Student: The target is a phosphonate ABC transporter ATP-binding protein: MLSVRNIAKRLPDGRLLLKNISFEVEKGEFVGILGESGVGKTVLLRCINGLTQPDHGEVIINGINGDGGPQKINEKRGQELRKIRRKIGMIFQGSILVKRLSVLENVLTGGLGRISTVRSLLYGFTDEEVDSALGAIDKVGIRSLAYRRAETLSGGEMQRAAIARAIFQEPCLLLADEPVSNLDPKNTEAVLDYLKPLTQEMAIIGVFHAPKIVSQYCTRAIGIRDGNVVYDGNPFLSDNTLEAIYSTGKHAPGATVDKTFPSPRETVTEWKQEDKDGAAMQIS

The starting design is a 94-residue minibinder: GEEEKEEIEKELERIEKLQEKYISNEDLREDLLELARDILEDEDYDYEEIAERLKEIIEKHGVTEEQIQDILLVFMNSDLYMDFIDALQEIKIQ

Where do they meet?

Tutor: On target helices and loops that mix basic residues (Arg46, Arg77, Arg82, Arg85, Arg100) with nonpolar ones (Leu51, Phe92, Ile96, Val98, Leu121). Every structure and binding effect here is computed, not measured. Each design is compared with the parent sequence, the best so far.

Student: Binder Arg14 rests on target Leu121, and binder Leu88 grazes target Ile96. Tell me what Arg14→Leu/Leu88→Met does to affinity.

Tutor: Predicted affinity is about unchanged. Leu14 has no steady contact and Met88 still only grazes, suggesting neither original contact is crucial. The parent sequence stays.

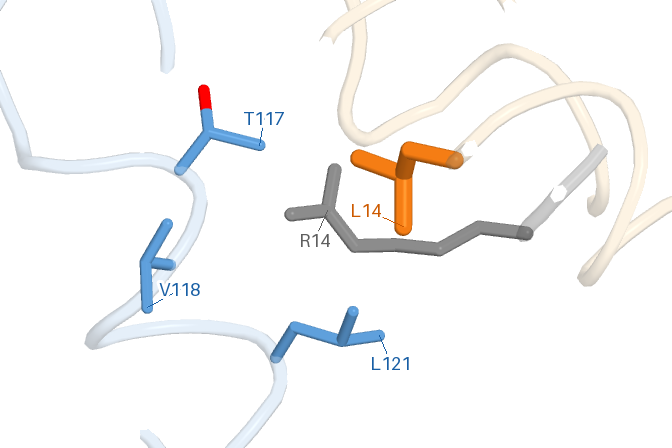
Arg14→Leu near target Thr117, Val118 and Leu121, with the old side chain gray, the new orange and target residues blue. In every panel, a dashed line is a polar contact in that particular model; a bond that most other predictions lack is treated as absent in the text.

Student: Binder Lys92 has no steady partner. Does Leu88→Thr/Lys92→Met weaken binding?

Tutor: No, predicted binding looks unaffected. Thr88 settles against target Ile96 and Met92 finds no partner. Small gains and losses elsewhere may cancel, and neither replacement is kept.

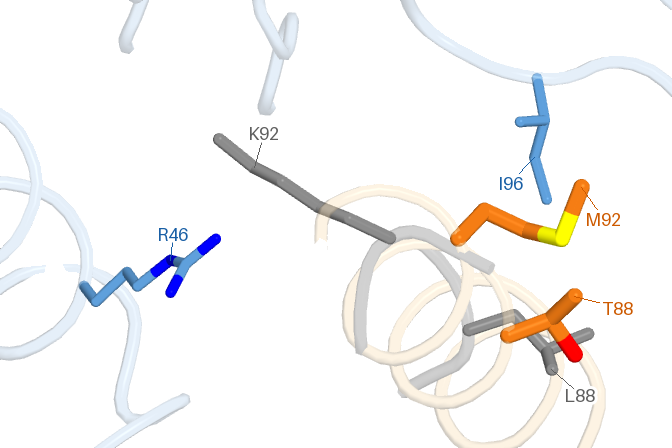
Leu88→Thr/Lys92→Met near target Arg46 and Ile96.

Student: Binder Glu66 brushes target Arg100, and binder Met82 brushes target Arg85 and Thr109. How does Glu66→Asp/Met82→Ile affect recognition?

Tutor: Modelled recognition is essentially the same. Asp66's backbone hydrogen-bonds to target Arg100, and Ile82 meets target Leu51 and Phe92, yet these added contacts don't displace the parent sequence.

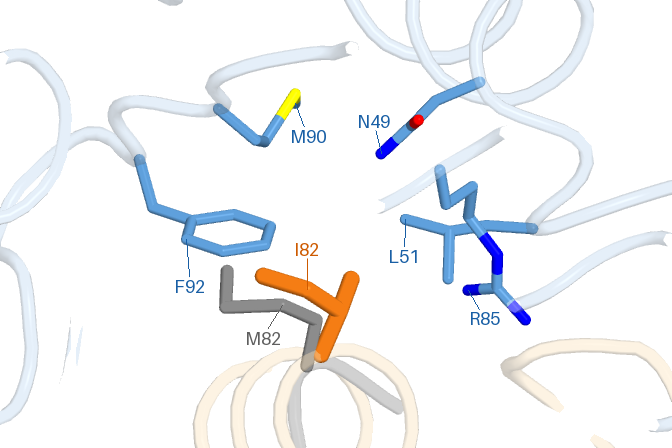
Met82→Ile near target Leu51, Arg85 and Phe92, with the old binder overlaid on the new pose.

Student: Binder Tyr47 lies against target Leu51 and Arg85, and binder Glu90 forms a salt bridge with target Arg46. What does Tyr47→Leu/Glu66→Met/Glu90→Tyr do to affinity?

Tutor: It leaves predicted affinity about level, so nothing carries forward. Leu47 keeps both partners, Met66 skims target Arg100, and Tyr90 leans on target Arg46. That salt bridge may be dispensable.

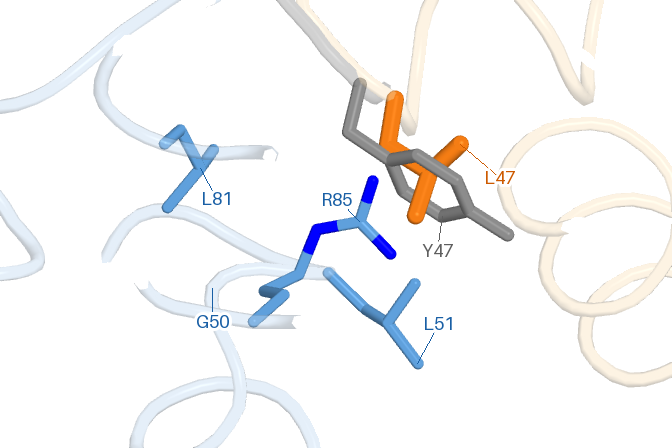
Tyr47→Leu near target Leu51, Leu81 and Arg85.

Student: Binder Gln69 hydrogen-bonds to the target backbone at Leu97 and Lys99, while binder Asp83 pairs with target Arg82 and Arg85. Does Gln69→Leu/Asp83→Lys weaken binding?

Tutor: Yes, greatly, in the prediction, and no reliable pose emerges. Leucine's side chain cannot hydrogen-bond, and lysine brings positive charge toward arginines. Either could be responsible, and both are dropped.

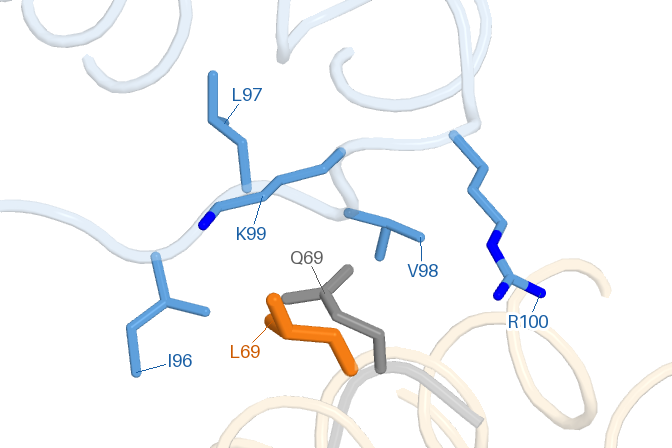
Gln69→Leu near target Leu97, Val98 and Lys99.

Student: Binder Ile39 just reaches target Arg82. Help me understand the effect of Ile39→Val on recognition.

Tutor: Predicted recognition hardly moves. Valine makes the same glancing contact, so the missing methyl group probably matters little. Isoleucine stays.

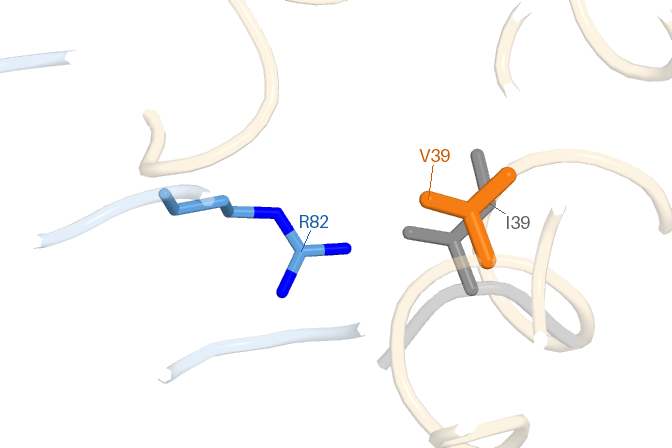
Ile39→Val beside target Arg82.

Student: Binder Asp79 hydrogen-bonds to target Thr117. Binder Gln89 lies against target Phe92, Ser95 and Ile96, hydrogen-bonding to Ile96's backbone. With Glu90 still paired to target Arg46, what does Asp79→Ile/Gln89→Leu/Glu90→Asp do to affinity?

Tutor: It lowers predicted affinity and leaves the pose uncertain. Losing two hydrogen-bonding side chains while shortening an acid could explain that, but their effects can't be separated. The parent sequence stands.

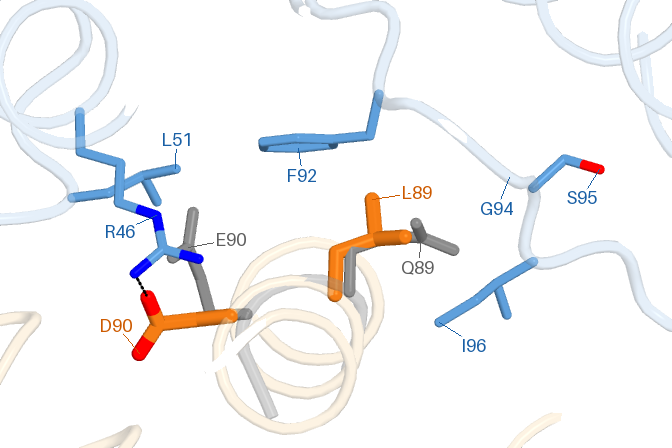
Gln89→Leu/Glu90→Asp near target Arg46, Phe92 and Ile96.

Student: Does Glu90→Met alone, replacing that partner of target Arg46, weaken binding?

Tutor: No, it strengthens predicted binding greatly, and this design becomes the parent sequence. Met90 lies on target Leu51, while binder Tyr47 gains contact with target Leu81 and a hydrogen bond to target Arg85. A flexible nonpolar chain reaching Leu51 seems worth more than an exposed salt bridge. Tyrosine here showed no such contact.

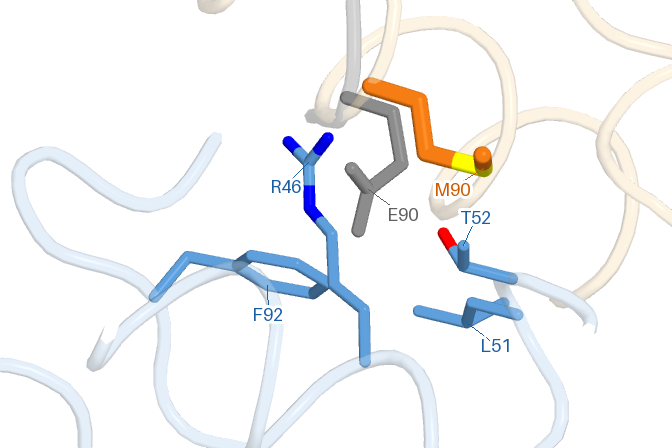
Glu90→Met near target Arg46, Leu51 and Phe92.

Student: Binder Tyr47 now touches target Leu51, Leu81 and Arg85, and Gln89 retains its contacts around target Ile96. How does Tyr47→Met/Gln89→Thr affect recognition?

Tutor: Modelled recognition suffers. Met47 loses target Leu81 and the hydrogen bond to Arg85. Thr89 keeps only target Phe92, probably being too short to reach the backbone beyond. Either loss could matter, and neither replacement is kept.

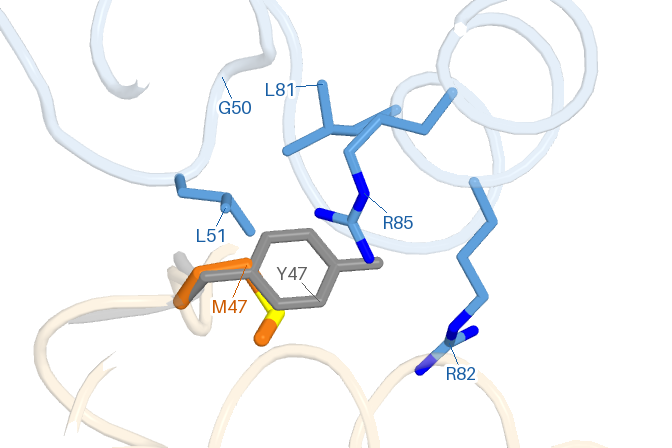
Tyr47→Met near target Leu51, Leu81 and Arg85.

Student: Binder Glu43 shares a backbone hydrogen bond with target Gly78, and binder Met76 touches target Leu101. Binder Tyr81 contacts target Val98 and hydrogen-bonds to target Thr109 and Arg165. Tell me what Glu43→Ser/Met76→Ala/Tyr81→Ala does to affinity.

Tutor: It raises predicted affinity sharply, giving a new parent sequence. Ser43 and Ala81 make only faint contact, while Ala76 meets target Val98. Elsewhere, binder Ile39, Asp44 and Ile85 engage target Gln79, Arg77 and Arg165, respectively. Smaller side chains may let the binder seat better, though no single replacement can be credited.

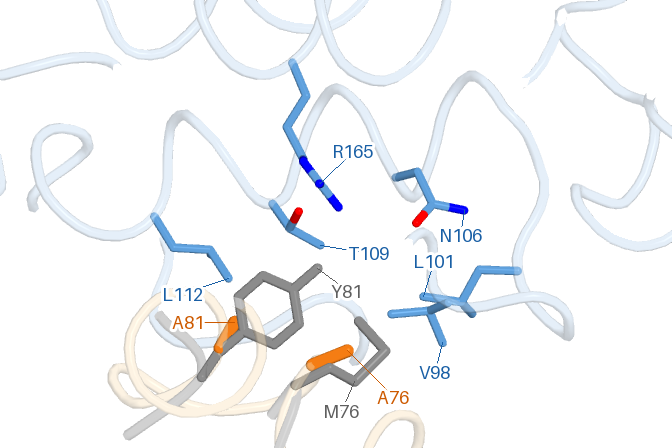
Met76→Ala/Tyr81→Ala near target Val98, Leu101, Thr109 and Arg165.

Student: Binder Asp70 forms a salt bridge with target Arg100, and Met90 rests on target Leu51. Does Asp70→Ala/Met90→Trp weaken binding?

Tutor: Yes, the prediction says it does, so both are dropped. Ala70 loses its partner, and Trp90 lies on target Arg46 instead of Leu51, as tyrosine did. The lost charge pair, a ring that fits poorly by Leu51, or both could explain it.

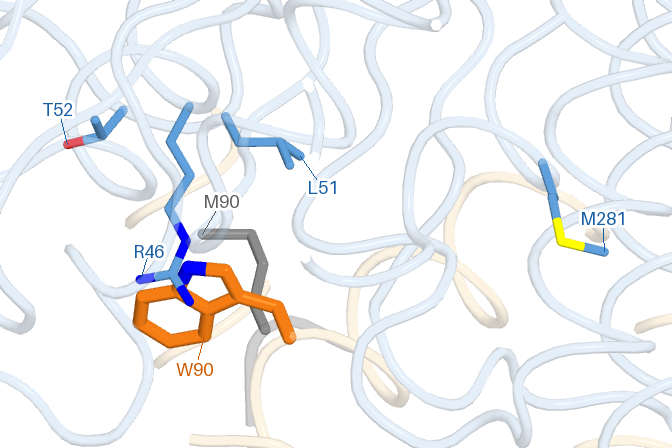
Met90→Trp near target Arg46, Leu51 and Thr52.

Student: Binder Tyr47 still spans target Leu51, Leu81 and Arg85, while binder Gln94 has no steady contact. What is the effect of Tyr47→Leu/Gln94→Val on recognition?

Tutor: Predicted recognition declines, and the parent sequence stays. Leu47 holds only target Leu51, Val94 brushes target Arg46, and binder Asp44 loses its salt bridge. Leucine seemed tolerated earlier, before tyrosine reached target Leu81, so the ring may matter more now. Val94 could also contribute.

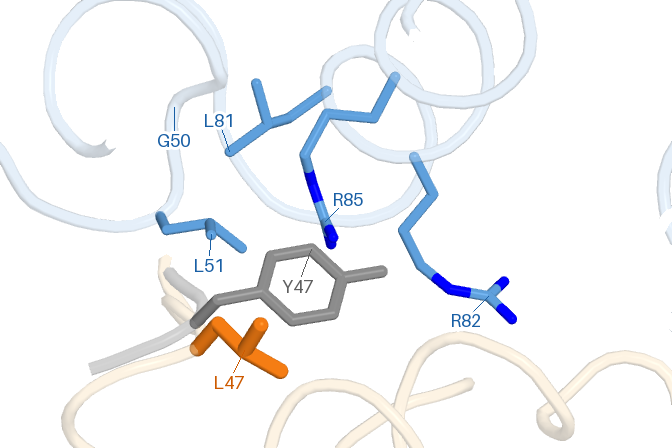
Tyr47→Leu near target Leu51, Leu81 and Arg85.

Student: Binder Arg14 now hydrogen-bonds to target Tyr123, and binder Asn77 to the backbone of target Leu122. What does Arg14→Phe/Asn77→Arg do to affinity?

Tutor: It raises predicted affinity, and both carry forward. Phe14 rests on target Leu121, while Arg77 only skims target Leu112, Ser120 and Leu121. Binder Glu11 and Asp79 gain contacts nearby. A ring may cover this nonpolar patch where Leu14 found no steady hold, but neither replacement is tested alone.

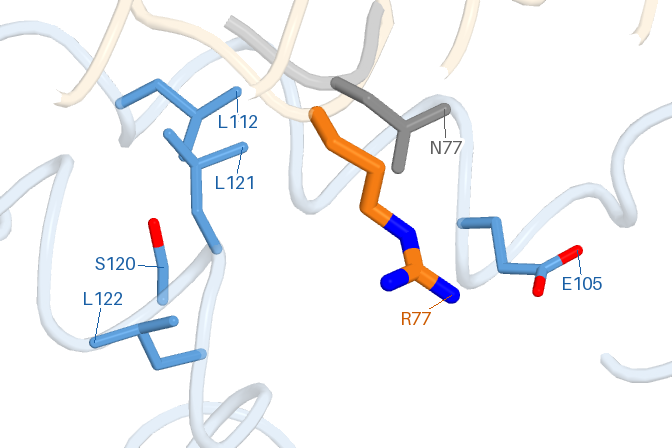
Asn77→Arg near target Leu112, Ser120, Leu121 and Leu122.

Student: Binder Asp46 pairs with target Arg77, and binder Asp79 with target Arg82 and Arg86. Binder Ile93 touches target Phe92. Does Asp46→Thr/Asp79→Glu/Ile93→Asn weaken binding?

Tutor: No, computed binding looks unaffected, and the parent sequence remains. Thr46 meets target Gln53 and Asn93 makes only light contact. Glu79 preserves both salt bridges, suggesting either acid serves there.

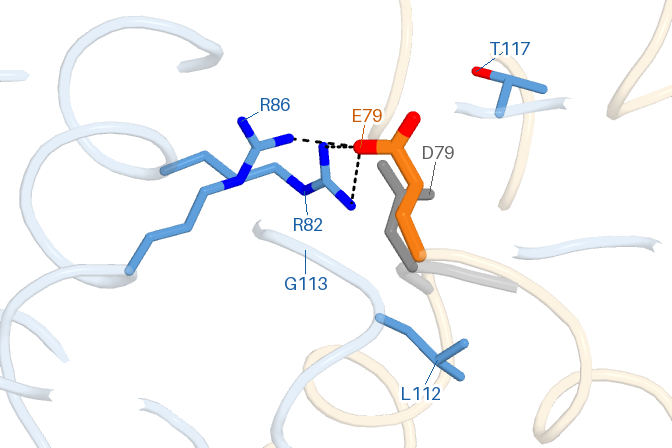
Asp79→Glu near target Arg82, Arg86 and Leu112.

Student: Binder Lys10 grazes target Val118. Binder Ile39 touches target Arg82 and hydrogen-bonds through its backbone to target Gln79, while Gln89 still binds the backbone of target Ile96. How does Lys10→Glu/Ile39→Arg/Gln89→Glu affect recognition?

Tutor: Predicted recognition suffers badly, so none is kept. Glu10 still only grazes, and Glu89 retains the backbone bond but loses target Ser95. Arg39 loses its bond to Gln79 and puts positive charge beside target Arg82. Repulsion is plausible, though partly burying Glu89's charge could also cost.

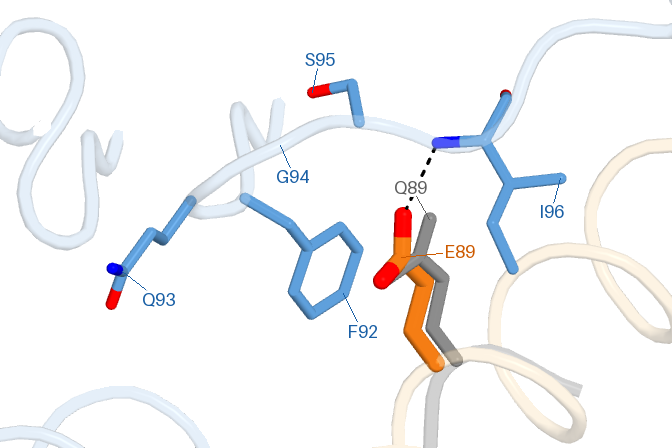
Gln89→Glu near target Phe92, Ser95 and Ile96.

Student: Which design is best overall?

Tutor: The one carrying Arg14→Phe/Glu43→Ser/Met76→Ala/Asn77→Arg/Tyr81→Ala/Glu90→Met. It is predicted to bind far better than the start, with a confidently modelled interface: GEEEKEEIEKELEFIEKLQEKYISNEDLREDLLELARDILEDSDYDYEEIAERLKEIIEKHGVTEEQIQDILLVFARSDLAMDFIDALQMIKIQ

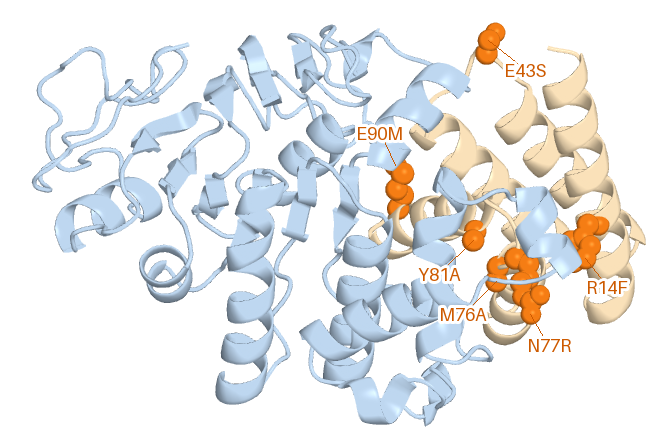
The final complex, with the target pale blue, the binder pale orange and side chains differing from the start as orange spheres.

Student: What does this target want from a binder?

Tutor: The predictions favor nonpolar contacts surrounded by acids. The clearest case is flexible Met90 on target Leu51. Evidence from combined replacements supports Tyr47 across target Leu51, Leu81 and Arg85, Phe14 on target Leu121, and small residues at binder positions 43, 76 and 81.

They also favor glutamines at binder positions 69 and 89, hydrogen-bonding to the backbone of the target loop. Binder acids complement the target's arginines: Asp44 faces Arg77, Asp70 faces Arg100, Asp79 and Asp83 face Arg82, and Asp86 faces Arg85.

The same predictions caution against positive charge at binder positions 39 and 83, large rings in place of Met90, and trading away Tyr47 or either glutamine, although each warning comes from designs with several replacements.